Side-chain changes in a minibinder against a PhnB-like protein

The target is a PhnB-like domain-containing protein from the pseudomallei group.

Target sequence: MAIQKITPFLWYSTQAEEAAAFYAGVFPDSRVARVTAVPGTGSTKLVEFVLFGQPFFAMSHPRTESFNHAISFLVSCRDQAELDRYWSALLEGGGSPDDCGWLRDRFGVSWQIVPDDLIAMMADPDPVKAARVAGAMMSMRKFDVAALRAAYAGAAG

Starting binder sequence: SEEEIERLIQEIARRFKRAGIPENVIAAQVDFMRKLARFVMRRAKEKGISEEEAVRRIKRELREVRPAMLKNMRAVGEHLLRLVLYVAGQ

Structure prediction before any mutation:
């Protein structure tokens, strides 16, 4: 077992290994690190994987509850090309896009795919700029980075 | 109803004006609140939530602006936080 202080541990009904491999194929610096049979359980496996250097665990159990929007993974993207790439890849195989940069992947995990400056734009002490960005994002599912930055600057109204 | 929501938005705008908030800031906040109401209404329709319940949710969000009216710069930040939580909870 890893000795990290805090490790995200994702529980799936049946597809922990498939999910880990899927995420590892989406993100750079990411991999499935180890798959270990859990003694005394037969076919249960602990999946250790790394996304952007962050360790994760995954395991499957048939009675596992579904993921919901109470927890999400936020991915900060440098530019539109990176954002588009992760958005499209995470939706493959039956994912569901949602408003304001949210999506659920085909395993039910929630993601927020955002420009890396979104939080700063929304937290700007100028309430006019903050309101414009917030207003613009309410009309988007996949974020348009240029449109958000234009709204922040006052060009798109 | 939309009329009820607009009356509340205008009440909030009047409170901002009495608190000395500049007119351009008030206009931006009014525009944001209208967009938020439309956003919540659209999502409610998509999710099969009644118009009456959607209106209640909108009014609840707008009414929480009162503490922020006294701290003009924070009003926008609080709306943004509530928007994120609303999406996450729906």
């Amino acid at each position: 077992m890893a000795i990290q202080k805090i490790t995200p541990f994702l529980w799936y009904s049946t597809q922990a290994e498939e999910a880990a491999a899927f995420y590892a194929g989406v993100f750079p610096d990411s991999r499935v690190a180890r798959v270990t049979a859990v003694p005394g359980t037969g076919s249960t496996k602990l999946v250790e994987f790394v996304l952007f250097g962050q360790p994760f665990f995954a395991m499957s159990h048939p009675r596992t509850e579904s993921f919901n929007h109470a927890i999400s993974f936020l991915v900060s993207c440098r530019d539109q090309a990176e954002l588009d790439r992760y958005w499209s890849a995470l939706l493959e195989g039956g994912g569901s896009p949602d408003d304001c940069g949210w999506l659920r992947d085909r395993f039910g995990v929630s993601w927020q795919i955002v420009p890396d400056d979104l939080i700063a734009m929304m937290a700007d002490p100028d309430p006019v700029k903050a309101a414009r960005v917030a207003g613009a994002m309410m009309s988007m599912r996949k974020f348009d980075v240029a449109a958000l930055r234009a709204a922040y600057a006052g060009a798109a109204g | 109803s939309e009329e009820e929501i607009e009356r509340l938005i205008q009440e909030i705008a009047r409170r901002f004006k009495r608190a000395g908030i500049p007119e351009n800031v008030i206009a931006a906040q009014v525009d944001f609140m209208r967009k938020l109401a439309r956003f919540v209404m659209r999502r409610a329709k998509e999710k099969g939530i009644s118009e009456e319940e959607a209106v209640r949710r909108i009014k609840r969000e707008l009414r929480e602006v009162r503490p922020a009216m006294l701290k003009n710069m924070r009003a926008v930040g609080e709306h943004l936080l509530r928007l994120v939580l609303y999406v996450a909870g729906q």

All structures and binding changes here are predicted by a computational model, not measured.

The first trial applies L36V/F39V/M73F to the starting binder, and the predicted effect is negative. Both valines still touch target M138, but V39 cannot reach target D99 and C100 as the phenylalanine does. F73 keeps target P125 and loses P127. Thinner packing is a plausible cause, though no single change can be blamed. The start remains the template, the best design so far, on which each trial is built.

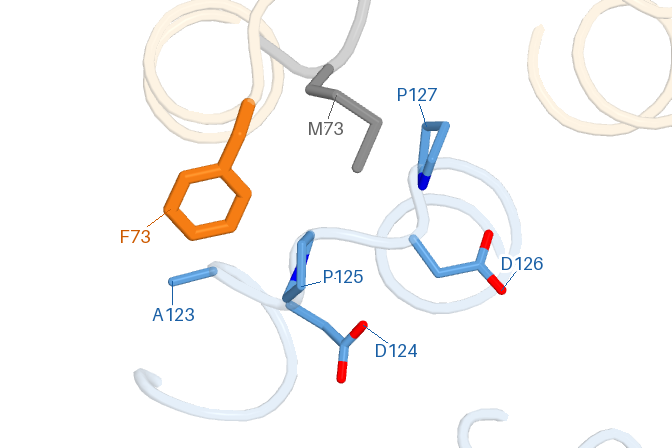
M73F beside target residues A123 to P127, with the old side chain gray, the new one orange and the target blue. The close-ups each come from a single predicted structure, whose polar contacts are dashed; the discussion ignores those that don't recur across predictions.

L80W, in the binder's fourth helix, leaves predicted binding about the same. Tryptophan rests on target A130 just as leucine does, and binder L81 gains a contact with target M137. The larger ring brings no evident advantage, and the template keeps leucine.

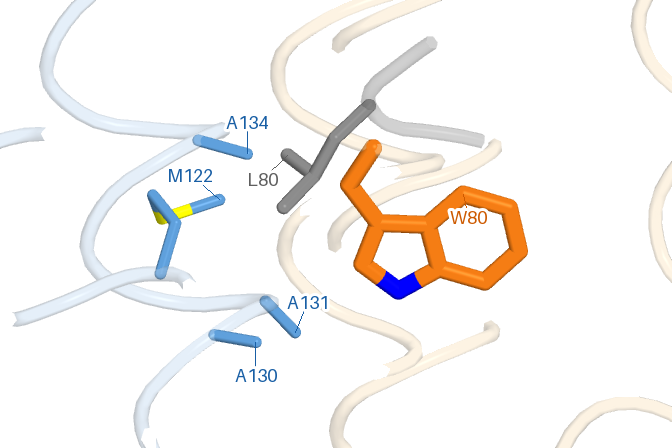
L80W with target M122, A130, A131 and A134.

L36F/R42H/M73P is predicted to bind better and becomes the template. F36 presents an aromatic ring to target M138, generally a good partner for methionine. In a binder loop, P73 keeps target P125 but releases P127, while binder V84 gains contact with target A134. H42 gives up a salt bridge to target D99, but also removes a positive charge from beside target R141. This trial alone cannot apportion the gain.

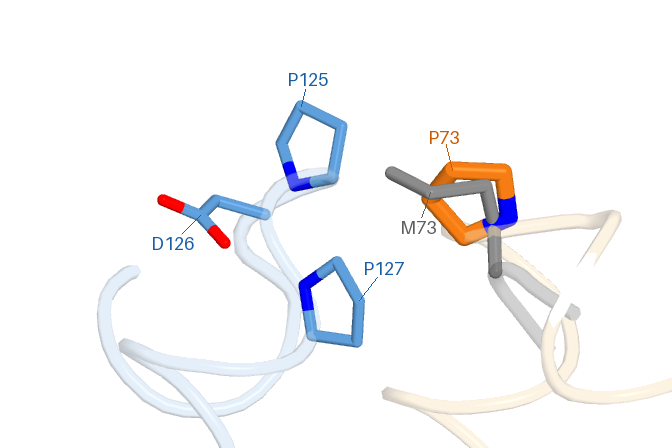
M73P with target P125, D126 and P127.

G89H, near the binder's C-terminus, is expected to hurt. Glycine makes a backbone hydrogen bond to target H69; histidine bonds to that residue's backbone and lies against both it and target W102. However, binder L81 loses target I119 and binder L85 loses target M137. The new contacts seem to cost more useful packing along the fourth helix.

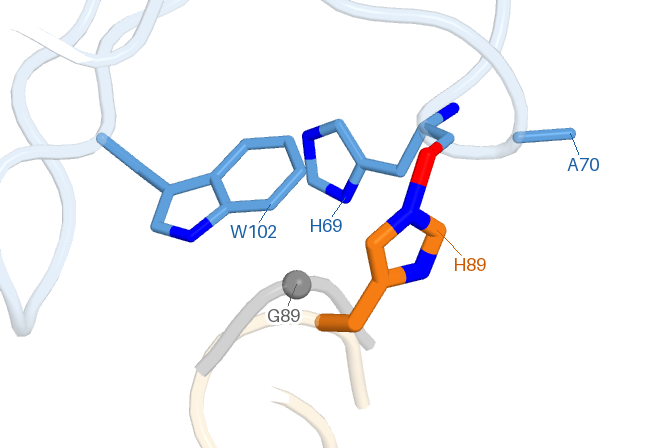
G89H with target H69, A70 and W102.

With N24G/F39Y/L81D, the design is far less likely to bind, by the model. It cannot be placed reliably on the target, so only the old contacts offer clues. Binder N24 merely grazes target V128, F39 lies against target D99, C100 and M138, and L81 meets target I119 and M122. A charged aspartate would suit that last, nonpolar patch poorly, although a helix-loosening glycine or the tyrosine hydroxyl could also contribute.

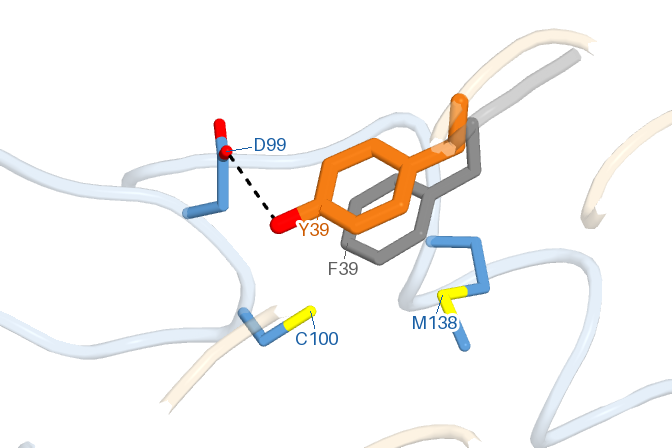
F39Y with target D99, C100 and M138.

P73R is predicted to weaken binding. The binder's proline sits against target P125, whereas arginine only brushes it. A long, flexible, charged side chain is probably a poor substitute for a compact ring that also restrains the loop.

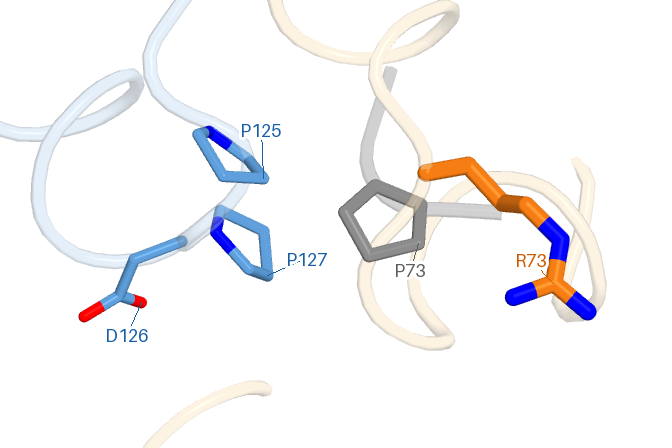
P73R with target P125, D126 and P127.

For P73M/V84I/G89S, the predicted effect is strongly negative. Each new side chain keeps the old partners and adds one: M73 reaches target P127, I84 target C100, and S89 target W102. Elsewhere, binder L81 gains target M137 while binder L80 loses target A130. These contacts do not explain so large a decline, and the template stands.

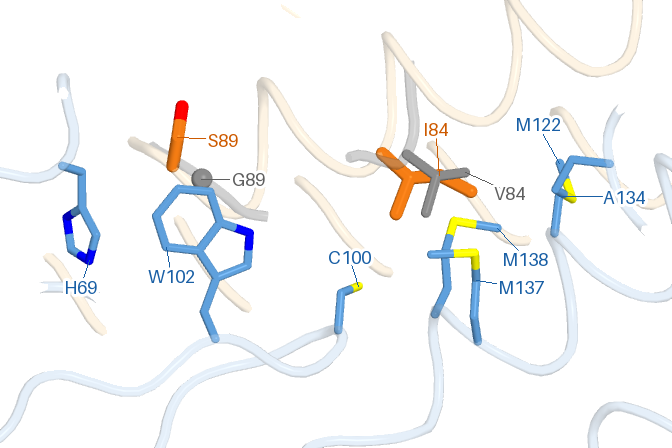
V84I and G89S with target H69, C100, W102, M122, A134, M137 and M138.

H42R, which returns the starting residue to this site in the second helix, is expected to help and is carried forward. Histidine has no stable partner, while arginine forms a salt bridge with target D99, apparently outweighing any repulsion from target R141. The earlier gain from L36F/R42H/M73P therefore probably comes from one or both of the other two changes.

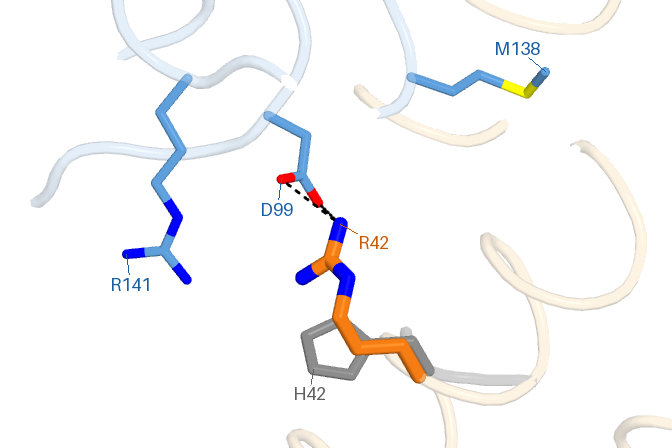
H42R with target D99, M138 and R141.

The P73V variant is predicted to bind worse. Valine contacts target P127 in place of P125. Since a small nonpolar residue and a long charged one both fall short of proline, the loop shape that proline imposes may be what matters.

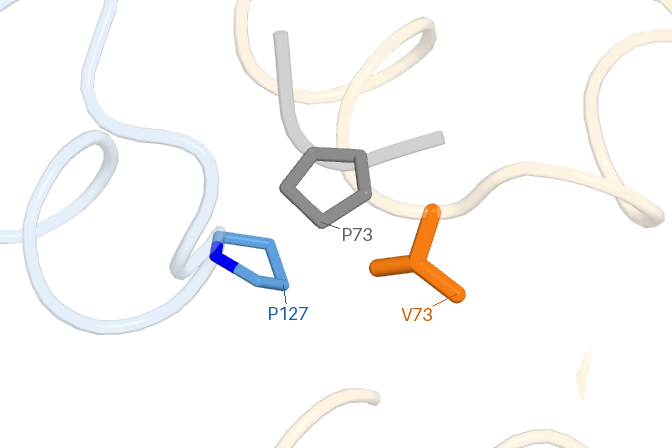
P73V with target P127, the old binder superimposed on the new pose.

F36S/R42Q/V76F is expected to hurt greatly, and the model finds no dependable arrangement for the complex. Serine removes the ring that covers target M138, glutamine lacks the charge to pair with target D99, and phenylalanine adds bulk where binder V76 meets target P127. Any of these could contribute.

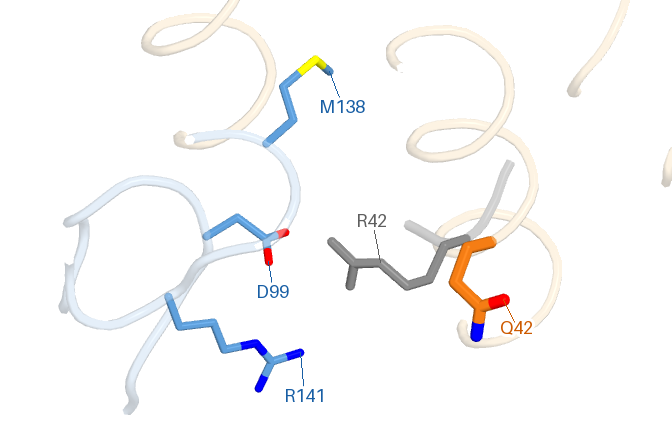
R42Q with target D99, M138 and R141.

E78P is predicted to strengthen binding and joins the template. The glutamate, in the fourth helix, has no lasting contact with the target, and proline only skims target M122 and A123. Such light contact hardly explains the gain. Proline often disrupts helices but is tolerated near their beginnings, and here it may steady the backbone.

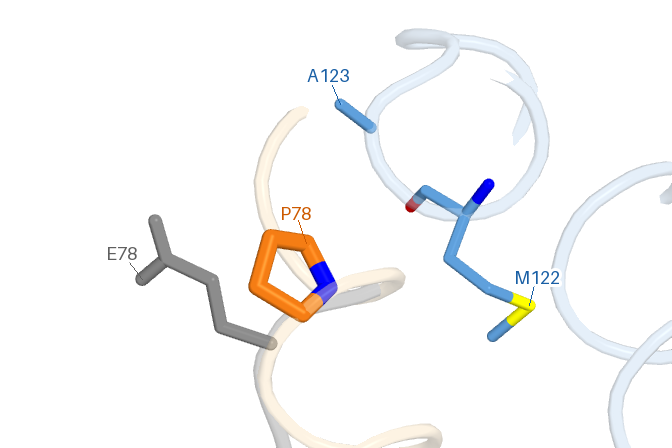
E78P with target M122 and A123.

R43I makes the design much less likely to bind, by the model. Arginine forms salt bridges with both target D98 and D99, whereas isoleucine scarcely reaches D99. Packing also shifts elsewhere, with gains and losses, but the simplest reading is that this acidic pair needs a positive partner. Arginine stays.

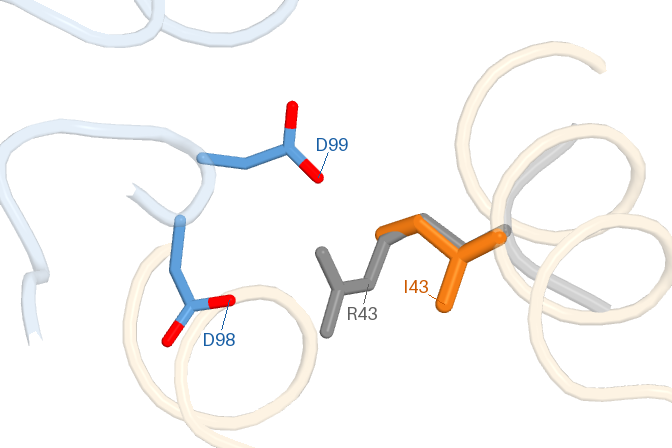
R43I with target D98 and D99.

A28G has a large negative predicted effect. The alanine methyl group rests on target V128, while glycine makes only glancing contact with target A131. Binder V25 also loses target V128, and binder Q29 loses its hydrogen bond to the backbone of target P127. Despite new contacts at binder P73 and L80, the missing methyl and added flexibility appear to unseat this part of the second helix.

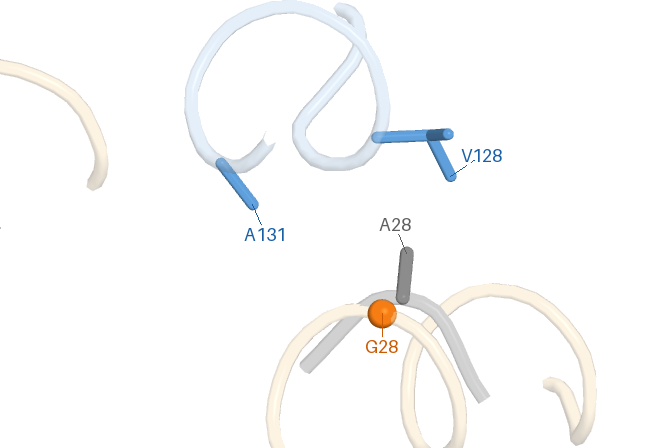
A28G with target V128 and A131.

A28L/E46L/R74E is predicted to bind far worse. L28 spreads across target P127, V128 and A131, but binder V25 loses its packing and binder Q29 its hydrogen bond, as though leucine wedges them away. L46 removes a negative charge near target D99, and binder K47 gains a salt bridge to target D98. E74 still touches target P125, with its charge reversed. Crowding at binder position 28 is plausible, but the trial does not isolate it.

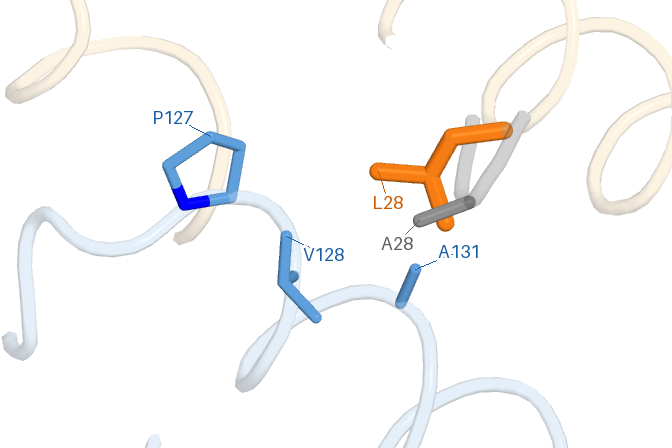
A28L with target P127, V128 and A131.

The predicted effect of Q29F/F36L/V87I is neutral, and the template is retained. F29 trades the hydrogen bond to target P127 for packing against that residue and target A131. L36 still meets target M138, and binder position 87 has no consistent partner with either side chain. The changes may each be tolerated, or their effects may cancel.

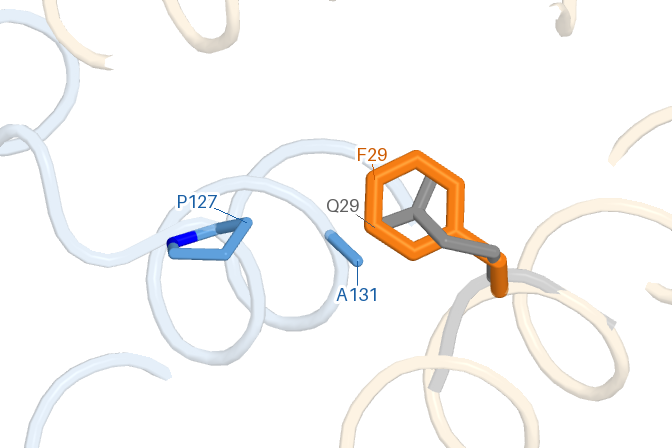
Q29F with target P127 and A131.

L80R is predicted to weaken binding. Leucine covers target A130 and A131, while arginine only grazes target M122 and A134. Binder R74 also loses target P125, and binder L81 loses target M137. Given that tryptophan is tolerated here in an earlier template, charge seems a likelier problem than size.

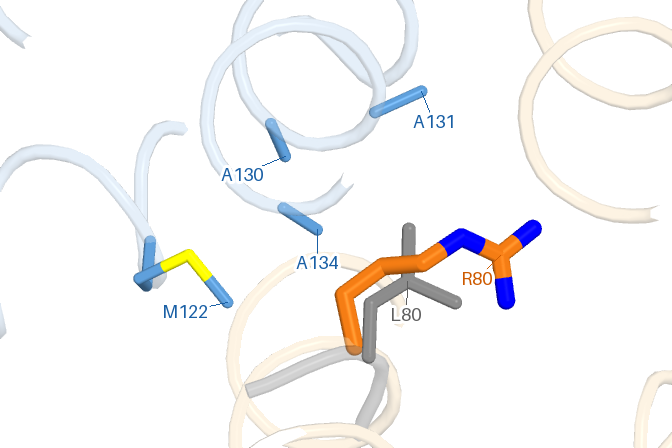
L80R with target M122, A130, A131 and A134.

R42Y is expected to hurt. Tyrosine makes only faint contact with target D99 and R141, the salt bridge disappears, and binder V25 slips off target V128. As with histidine, a ring seems unable to replace arginine's charge pairing.

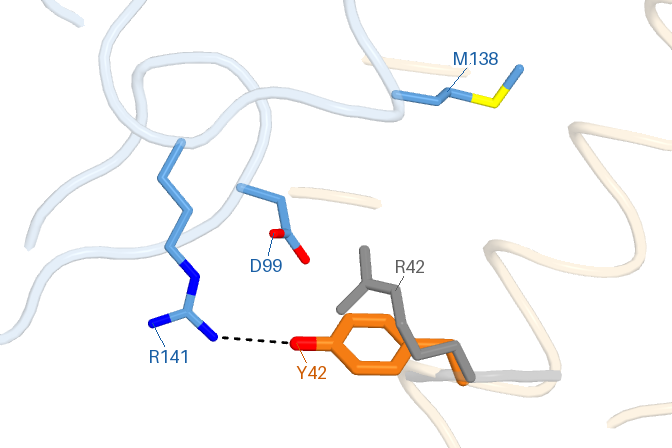
R42Y with target D99, M138 and R141.

The best design overall carries L36F/M73P/E78P relative to the start. It is predicted to bind far better than the starting binder, and its interface is modelled with confidence.

Final binder sequence: SEEEIERLIQEIARRFKRAGIPENVIAAQVDFMRKFARFVMRRAKEKGISEEEAVRRIKRELREVRPAMLKNPRAVGPHLLRLVLYVAGQ

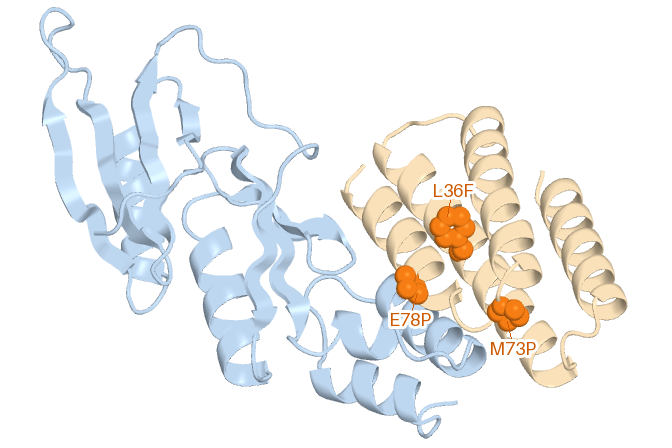
The whole final complex, with the target pale blue, the binder pale orange and the side chains that differ from the start as orange spheres.

For this target, the predictions favor a nonpolar binding face with positive charge at one edge. Binder F32, F36 and F39 gather around target M138, while binder L80, L81, V84 and L85 cover a surface that includes target M122, A130, A131 and M137. Arginines at binder positions 42 and 43 pair with target D99, and the second also with D98. Against target V128, alanine is preferred at binder position 28, where it appears to keep its neighbors V25 and Q29 in reach of the target. Proline is favored at binder positions 73 and 78, perhaps more for backbone shape than for contact.

The predictions disfavor removing either arginine's charge, or placing glycine at binder position 28, arginine at 80 or histidine at 89. Bulk at 28, serine at 36 and aspartate at 81 are also suspect, though each appears only alongside other changes. A larger side chain that gains contacts is not favored when its neighbors lose theirs.